Target, the type I-A CRISPR-associated protein Csa5 from Desulfurococcales: MFEPIVSILAYLGSQKDYSYIDRLGNAIDEISIMEALRDAVRSFITICEKPESKCPSIDFQELDKSLNTLLAVISSKPREQVIKMARELSLKAYAKIKTFETSQAGG

Starting nanobody, numbered sequentially rather than by an antibody scheme: EVQLVESGGGLVQPGGSLRLSCAASGGDSRNGYIGWFRQAPGKEREFVAAIESELENGAYADSVKGRFTISADNSKNTAYLQMNSLKPEDTAVYYCAKTTVAITRDWGQGTLVTVSS

Computed backbone of the complex, before any changes:
Amino acid sequence: MFEPIVSILAYLGSQKDYSYIDRLGNAIDEISIMEALRDAVRSFITICEKPESKCPSIDFQELDKSLNTLLAVISSKPREQVIKMARELSLKAYAKIKTFETSQAGG
Amino acid sequence: EVQLVESGGGLVQPGGSLRLSCAASGGDSRNGYIGWFRQAPGKEREFVAAIESELENGAYADSVKGRFTISADNSKNTAYLQMNSLKPEDTAVYYCAKTTVAITRDWGQGTLVTVSS
Repeated sequence: MFEPIVSILAYLGSQKDYSYIDRLGNAIDEISIMEALRDAVRSFITICEKPESKCPSIDFQELDKSLNTLLAVISSKPREQVIKMARELSLKAYAKIKTFETSQAGG
Repeated sequence: EVQLVESGGGLVQPGGSLRLSCAASGGDSRNGYIGWFRQAPGKEREFVAAIESELENGAYADSVKGRFTISADNSKNTAYLQMNSLKPEDTAVYYCAKTTVAITRDWGQGTLVTVSS
């Protein structure tokens, strides 16, 4: 499962950076998906290095396994299935973000 | 501009079922989600479920997972919310919206669901 990846995307969205979710939801090829995920992980690490950040606890070994599994899927599955997977990740992150936003007094 | 019409609300006993419909007309068919939200009296609006038009499966709030099912019929531009095993805490006005991650807008008028003995 790709739960650590969904958590990263949802956290970035909670910080008002929706760009990676949008890139995944609009991706048309494997390269665009890989670039969006790489950039999202890089952005997450940069933000969460700061001691004042309130970042989710992510097991980096679990993240590494998830990324390797995702790369294997991207390289071995038909493009249509890979794009559908990216849309599923985007939808799951959307749902986490909207759950958070509606439990906070904000729209 | 998208126009959304919710229907299917009503009064039902605990444990019962209802099916809500969200018919969309007009507007842009850009990438986005059709989502269901609800607002109980005196409470904040909360997310319930969402689906993207090319997916078979939706995503759900934890409070409804396993009980509610969202689906889409693209030929009718309609999304459905099947609500099973209803509880009194599901009582709310249910709204559908066509949204992006950043923007939740184009709300319908809402449909009232009351779950009461």

The site lay on the target's helices, taking in Tyr18, Ile21, Asn26 and a stretch from Lys84 to Thr102. The nanobody met it with all three CDR loops and with framework residues Phe37 and Phe47. All structures and binding outcomes here were computed, not measured. Each trial altered the incumbent, the best design up to that point.

## Trial 1

Predicted effect of Gly32→Tyr + Glu52→Asp + Arg105→Glu on affinity: an improvement over the starting design. In CDR3, Arg105 had made no lasting contact, whereas Glu105 formed a salt bridge with target Lys98 and a hydrogen bond to target Tyr94. The charge reversal plausibly suited that lysine. Asp52 in CDR2 settled against target Arg87, which Glu52 had only grazed, and CDR1 position 32 stayed out of contact. All three mutations were carried forward, their separate contributions unknown.

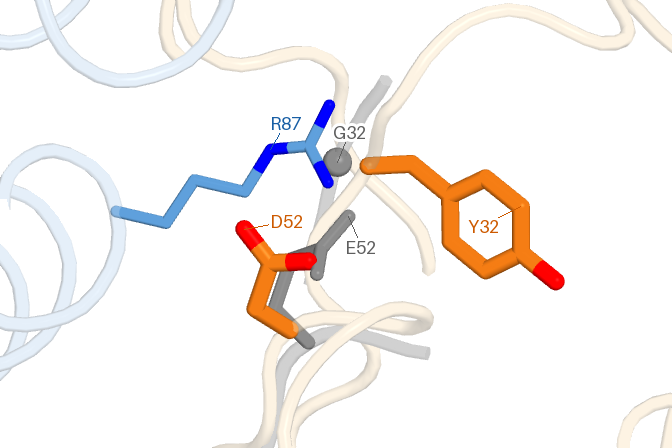
Gly32→Tyr and Glu52→Asp with target Arg87; in close-ups, old side chains are gray, new ones orange and target residues blue. Only one of the repeated predictions is pictured each time, with dashes for its possible hydrogen bonds; the text goes by what most predictions agree on, which may be fewer bonds.

## Trial 2

Tyr33→Ile + Gly58→Thr + Val101→Tyr was predicted to benefit binding relative to the incumbent. Ile33 in CDR1 gave up the tyrosine's hydrogen bonds to target Ser90 but kept its nonpolar contact with target Leu91 and Tyr94. In CDR3, Val101 had rested on target Asp22, while the larger Tyr101 reached target Gly25 and Ser90, small residues that may leave room for a ring. Thr58 in CDR2, like the glycine, only brushed target Leu91. The set was kept.

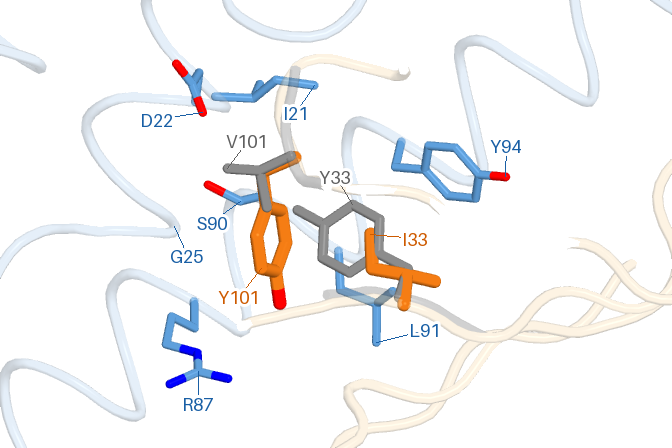
Val101→Tyr and Tyr33→Ile with target Gly25, Ser90, Leu91 and Tyr94.

## Trial 3

The Ala50→Leu variant, set against the incumbent, was a much weaker binder in the model. Ala50 in CDR2 had sat against target Tyr94, and leucine added target Leu91 and Ala95. However, binder Ile103 lost target Ile21 and Tyr94, suggesting that the extra bulk displaced CDR3.

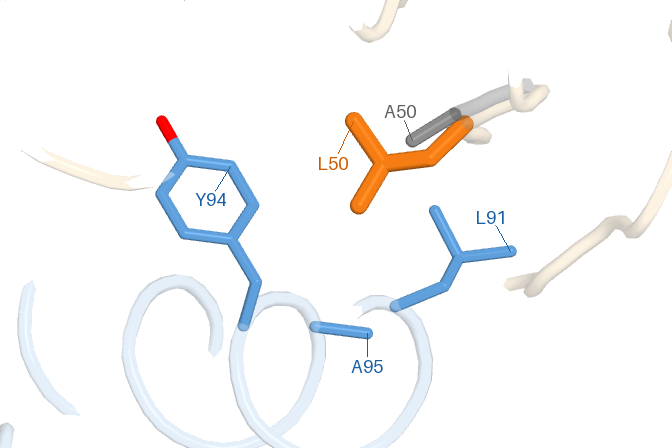
Ala50→Leu with target Leu91, Tyr94 and Ala95.

## Trial 4

Scored against the incumbent, Asp52→Glu + Asn57→Ser + Tyr101→Ser had far worse predicted binding. Glu52 preserved the salt bridge that Asp52 by then made with target Arg87. Ser57 in CDR2 lost the asparagine's hydrogen bond to the backbone of target Lys84, and Ser101 left target Gly25 and Ser90, merely skimming Asp22. Both serines may have been too short, though neither was tested alone.

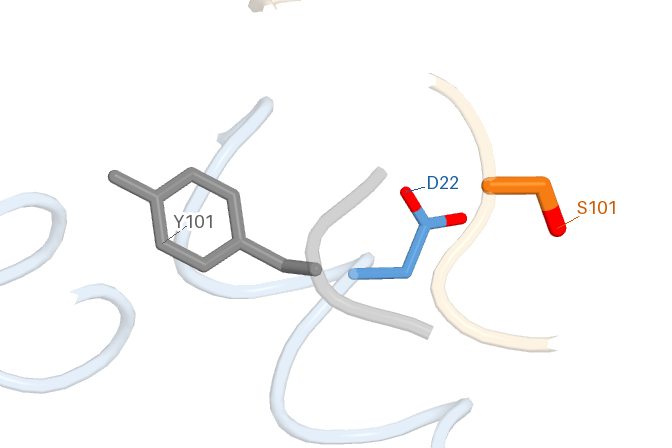
Tyr101→Ser with target Asp22, the old binder overlaid on the new pose.

## Trial 5

On the prediction, I'd call Ile103→Tyr a loss for binding. Ile103 in CDR3 had nestled among target Tyr18, Ile21, Tyr94 and Ile97, and tyrosine retained only Tyr18. This hydrophobic patch seemed to fit a compact, branched side chain better than a long ring.

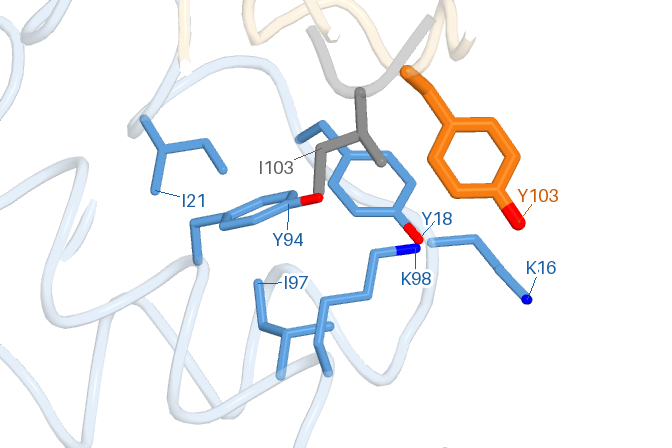
Ile103→Tyr with target Tyr18, Ile21, Tyr94 and Ile97.

## Trial 6

Predicted effect of Ala59→Ile on affinity: a steep decline from the incumbent. Ala59 in CDR2 had lightly touched target Leu91 and Ala95, and isoleucine pressed against both, along with Lys92. Meanwhile binder Ala50 lost target Tyr94, and binder Ile103 lost target Ile21. As at position 50, a bigger side chain apparently gained local contact at the expense of the wider fit.

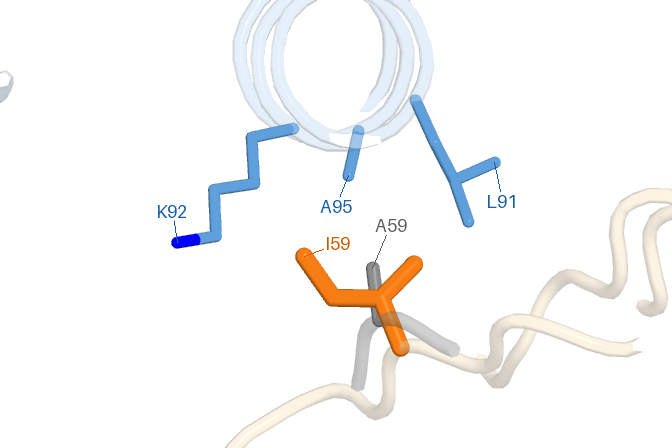
Ala59→Ile with target Leu91, Lys92 and Ala95.

## Trial 7

Tyr101→Ile was predicted to be detrimental to binding relative to the incumbent. Isoleucine lay against target Asp22, as the earlier valine had, and gave up target Gly25 and Ser90. Hydrophobicity alone seemed insufficient here, and the ring's reach or shape probably mattered.

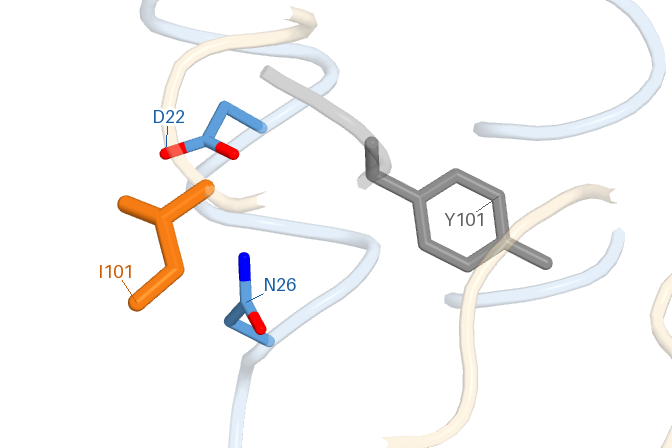
Tyr101→Ile with target Asp22 and Asn26, the old binder overlaid on the new pose.

## Trial 8

The Glu105→Leu variant, set against the incumbent, was computed to bind more weakly. Leucine could replace neither the salt bridge to target Lys98 nor the hydrogen bond to target Tyr94, and it found no stable partner. Nearby binder Ile103 also lost target Tyr18 and Ile21, so the glutamate may have helped position CDR3.

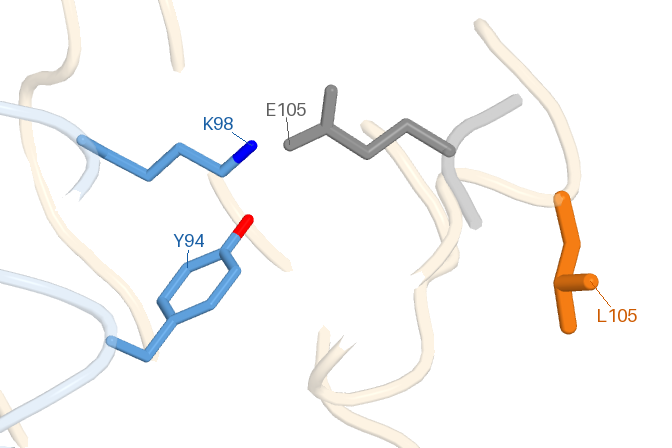
Glu105→Leu with target Tyr94 and Lys98.

## Trial 9

The Leu55→Tyr + Tyr101→Arg + Ile103→Asn variant was scored against the incumbent, and its modelled binding was far worse. Arg101 made a salt bridge with target Asp22, but the pose shifted and polar Asn103 left the hydrophobic patch. In CDR2, Leu55 had leaned on target Lys84 and Arg87, whereas Tyr55 held no contact. With the whole binder moving, no single mutation could be blamed.

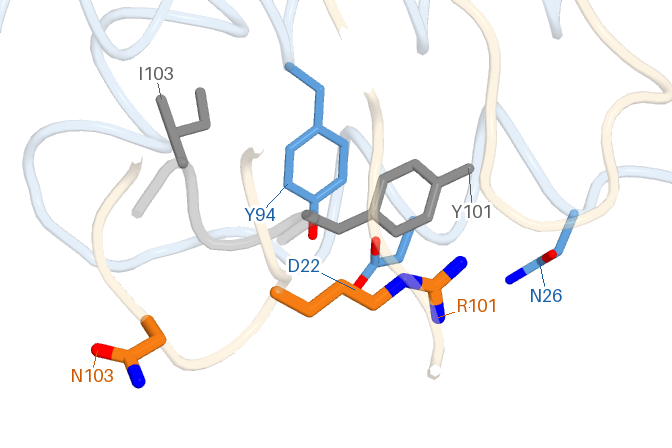
Tyr101→Arg and Ile103→Asn with target Asp22, Asn26 and Tyr94, the old binder overlaid on the new pose.

## Trial 10

I'd call Ile51→Val + Leu55→Met + Tyr101→Arg a heavy loss for predicted binding. Ile51 in CDR2 had only grazed target Leu91, while Leu55 and Tyr101 had both been well engaged. The variant could not be placed reliably on the target, so there were no new contacts to explain the result.

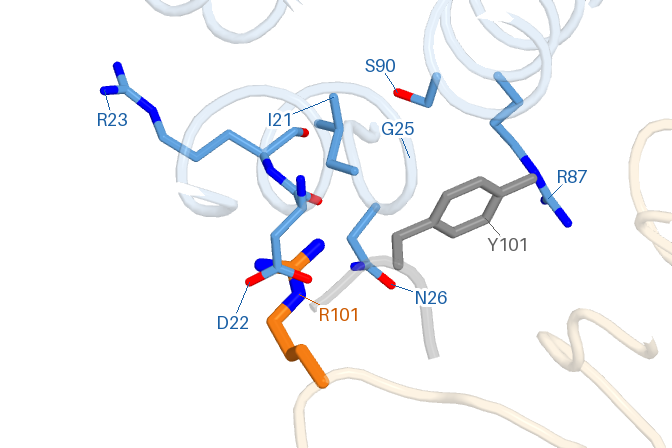
Tyr101→Arg with target Asp22, Gly25 and Ser90, the variant overlaid on the earlier design's pose.

## Trial 11

Predicted effect of Asn57→Gln on affinity: a large drop from the incumbent. The amide, now on a longer side chain, hydrogen-bonded to the backbone of target Glu88 instead of Lys84, and still rested against Glu88. Exact reach may have mattered, but this modest change in contacts did not explain the size of the drop.

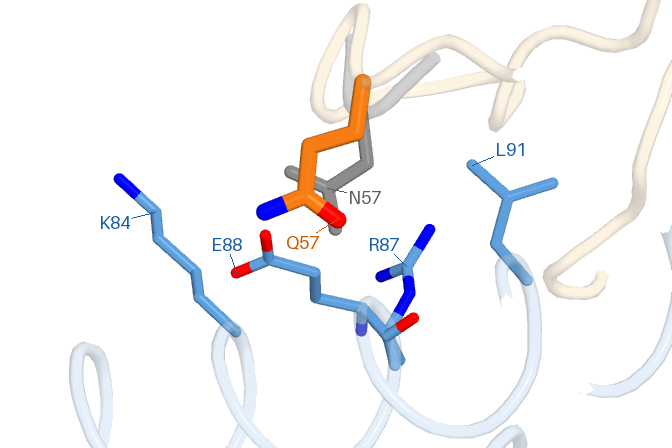
Asn57→Gln with target Lys84 and Glu88.

## Trial 12

Glu105→Arg was expected to be strongly detrimental to binding relative to the incumbent. Restoring the original arginine removed the bonds to target Tyr94 and Lys98, and binder Ile103 lost much of its hydrophobic patch. A positive charge near Lys98 may explain why arginine fared worse than neutral leucine had.

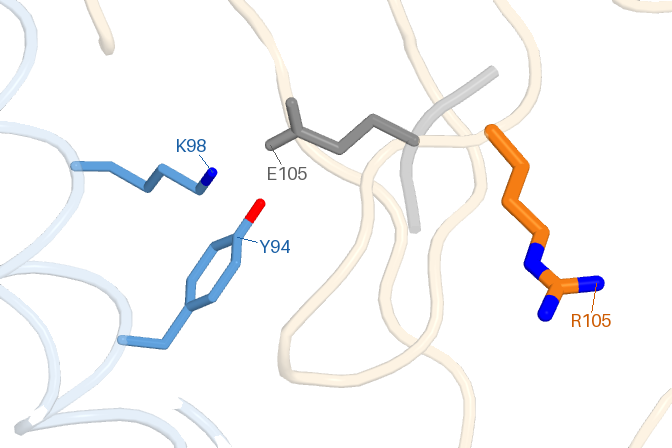
Glu105→Arg with target Tyr94 and Lys98.

## Trial 13

The Asp52→Leu variant, set against the incumbent, was a far weaker binder by prediction. Leucine removed the carboxylate that had paired with target Arg87, and no dependable binding pose emerged. Since both aspartate and glutamate had been able to form that salt bridge, the missing charge was a plausible cause.

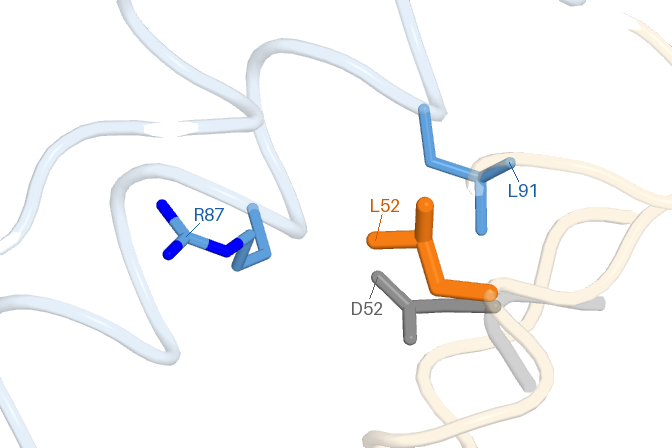
Asp52→Leu with target Arg87 and Leu91.

## Trial 14

Scored against the incumbent, Leu55→Tyr had better predicted binding. Tyrosine kept the leucine's contacts with target Lys84 and Arg87, added Ile83 and hydrogen-bonded to Glu80. Its ring could lie along the nonpolar stems of the basic residues while its hydroxyl reached the acid. Elsewhere, binder Asn31 bonded to target Asn26, and the backbone of binder Thr58 to target Lys92. The mutation was carried forward, and its companions in trial 9 had apparently masked its value.

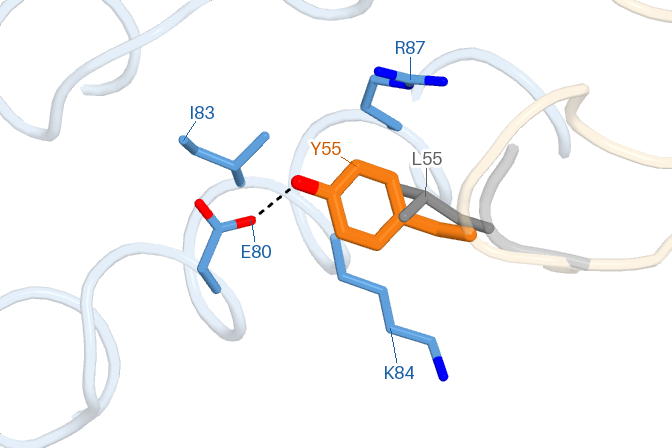
Leu55→Tyr with target Glu80, Ile83, Lys84 and Arg87.

## Trial 15

Going by the model, I'd call binder Thr99→Arg a major setback for binding. This CDR3 threonine had rested against target Tyr94. Arginine kept that contact, reached target Tyr18 and formed a salt bridge with target Asp22. Yet the hydrogen bonds from binder Asn31 to target Asn26 and from binder Thr58 to target Lys92 disappeared, suggesting that the long side chain disturbed the fit elsewhere.

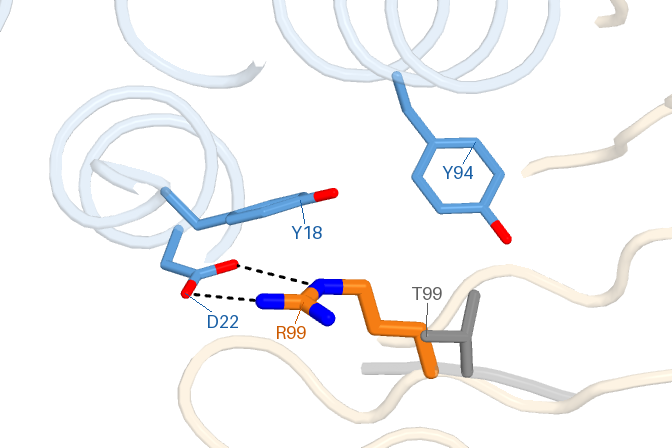
Binder Thr99→Arg with target Tyr18, Asp22 and Tyr94.

## Trial 16

Predicted effect of Thr100→Phe on affinity: a sharp fall from the incumbent. Thr100 in CDR3 had no persistent target contact, and phenylalanine scarcely reached target Asp22. Binder Asn31 lost its hydrogen bond to target Asn26, and binder Ala50 came away from target Tyr94. The effect was probably indirect, perhaps through loop shape.

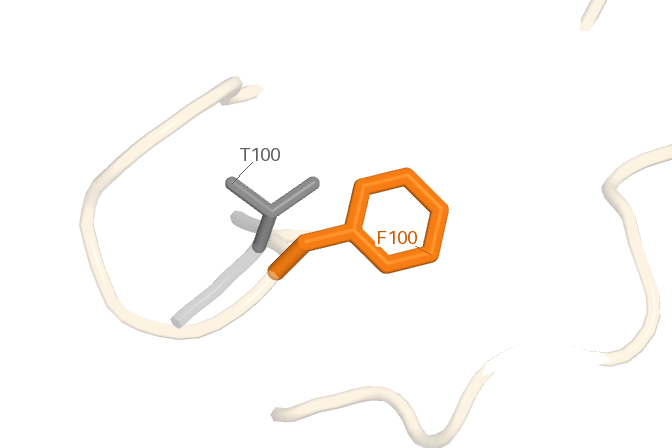
Thr100→Phe, with no target residue near enough to be drawn.

## Trial 17

Glu54→Lys + Thr58→Val + Tyr101→Arg was predicted to be very harmful to binding relative to the incumbent. Glu54 in CDR2 had formed a salt bridge with target Arg87, and lysine, sharing that arginine's charge, made no contact. Val58 lost the backbone hydrogen bond to target Lys92. Arg101 engaged target Tyr18, Asp22 and Tyr94, but the pose moved, and the three effects could not be separated.

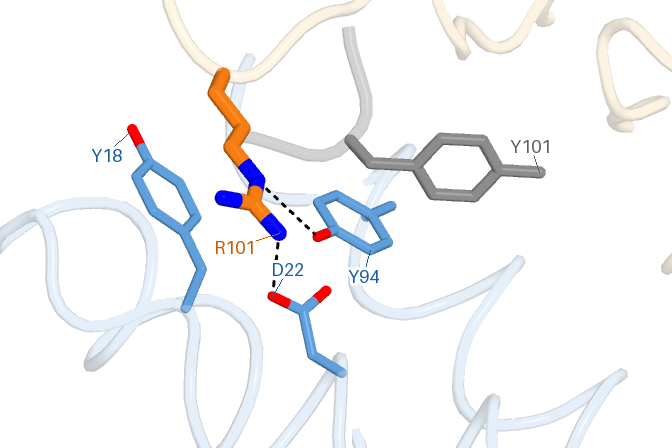
Tyr101→Arg with target Tyr18, Asp22 and Tyr94, the old binder overlaid on the new pose.

## Trial 18

The Tyr55→Arg + Tyr101→Arg + Ile103→Asp variant, set against the incumbent, was modelled as a much weaker binder. It adopted a different pose, in which Arg101 again paired with target Asp22 but neither Arg55 nor Asp103 held a contact. Plausibly, arginine was ill suited to lie beside target Lys84 and Arg87, and aspartate to the hydrophobic patch.

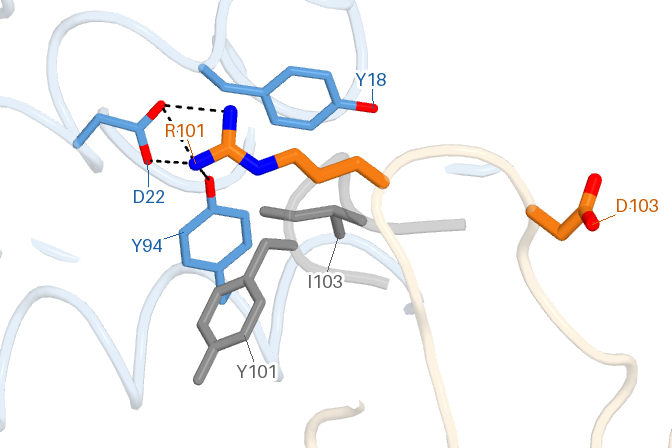
Tyr101→Arg and Ile103→Asp with target Tyr18, Asp22 and Tyr94, the old binder overlaid on the new pose.

## Trial 19

The Asn31→Arg + Glu54→Arg + Ile103→Asp variant was scored against the incumbent, and its computed binding was far worse. Arg31 lost the asparagine's hydrogen bonds to target Asn26 and Arg87, and Asp103 again made no contact. Arg54 abandoned target Arg87 to hydrogen-bond with target Asn26 and the Gly25 backbone, while binder Asp52 also lost its salt bridge. Any of these changes could have contributed.

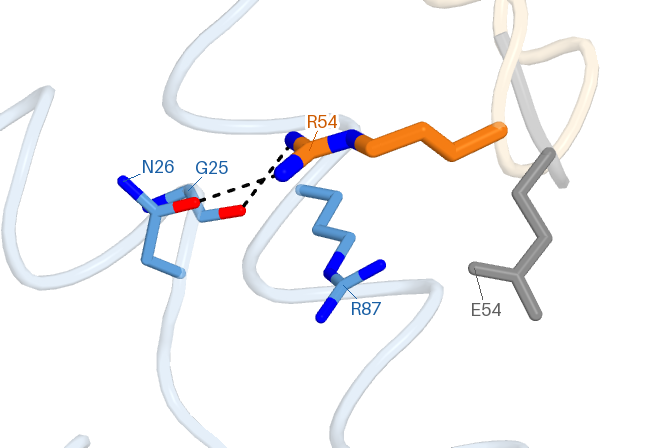
Glu54→Arg with target Gly25, Asn26 and Arg87.

## The final design and its target

The best design came from trial 14 and carried Gly32→Tyr + Tyr33→Ile + Glu52→Asp + Leu55→Tyr + Gly58→Thr + Val101→Tyr + Arg105→Glu. It was predicted to bind far better than the starting nanobody, with moderate confidence in the modelled interface.

Final sequence: EVQLVESGGGLVQPGGSLRLSCAASGGDSRNYIIGWFRQAPGKEREFVAAIDSEYENTAYADSVKGRFTISADNSKNTAYLQMNSLKPEDTAVYYCAKTTYAITEDWGQGTLVTVSS

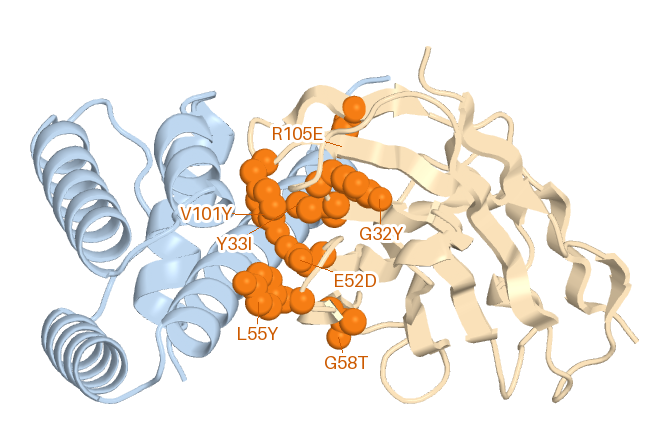
The final complex, with the target pale blue, the binder pale orange and side chains that differ from the start as orange spheres.

The predictions favored acidic side chains opposite the target's basic ones: binder Asp52 and Glu54 at Arg87, and binder Glu105 at Lys98. They favored tyrosine at binder position 55, reaching target Glu80, and at 101, covering target Ile21, Gly25 and Ser90. Compact nonpolar residues suited the area around target Tyr94, with binder Ile33, Ala50 and Ile103 against it. Binder Asn57 supplied a hydrogen bond to the backbone of target Lys84, and binder Asn31 bonded to target Asn26 and Arg87. Support for Asn31, Ile33 and Glu54 came only from combined mutations.

The predictions disfavored extra bulk at binder positions 50, 59, 99, 100 and 103, a longer amide at 57, and removal of the acid at 52 or 105. Every variant with a polar residue at 103 or arginine at 101 also fared badly, though always alongside other mutations. A new salt bridge to target Asp22 never came with better predicted binding, and added contacts were generally a poor trade when existing ones were lost.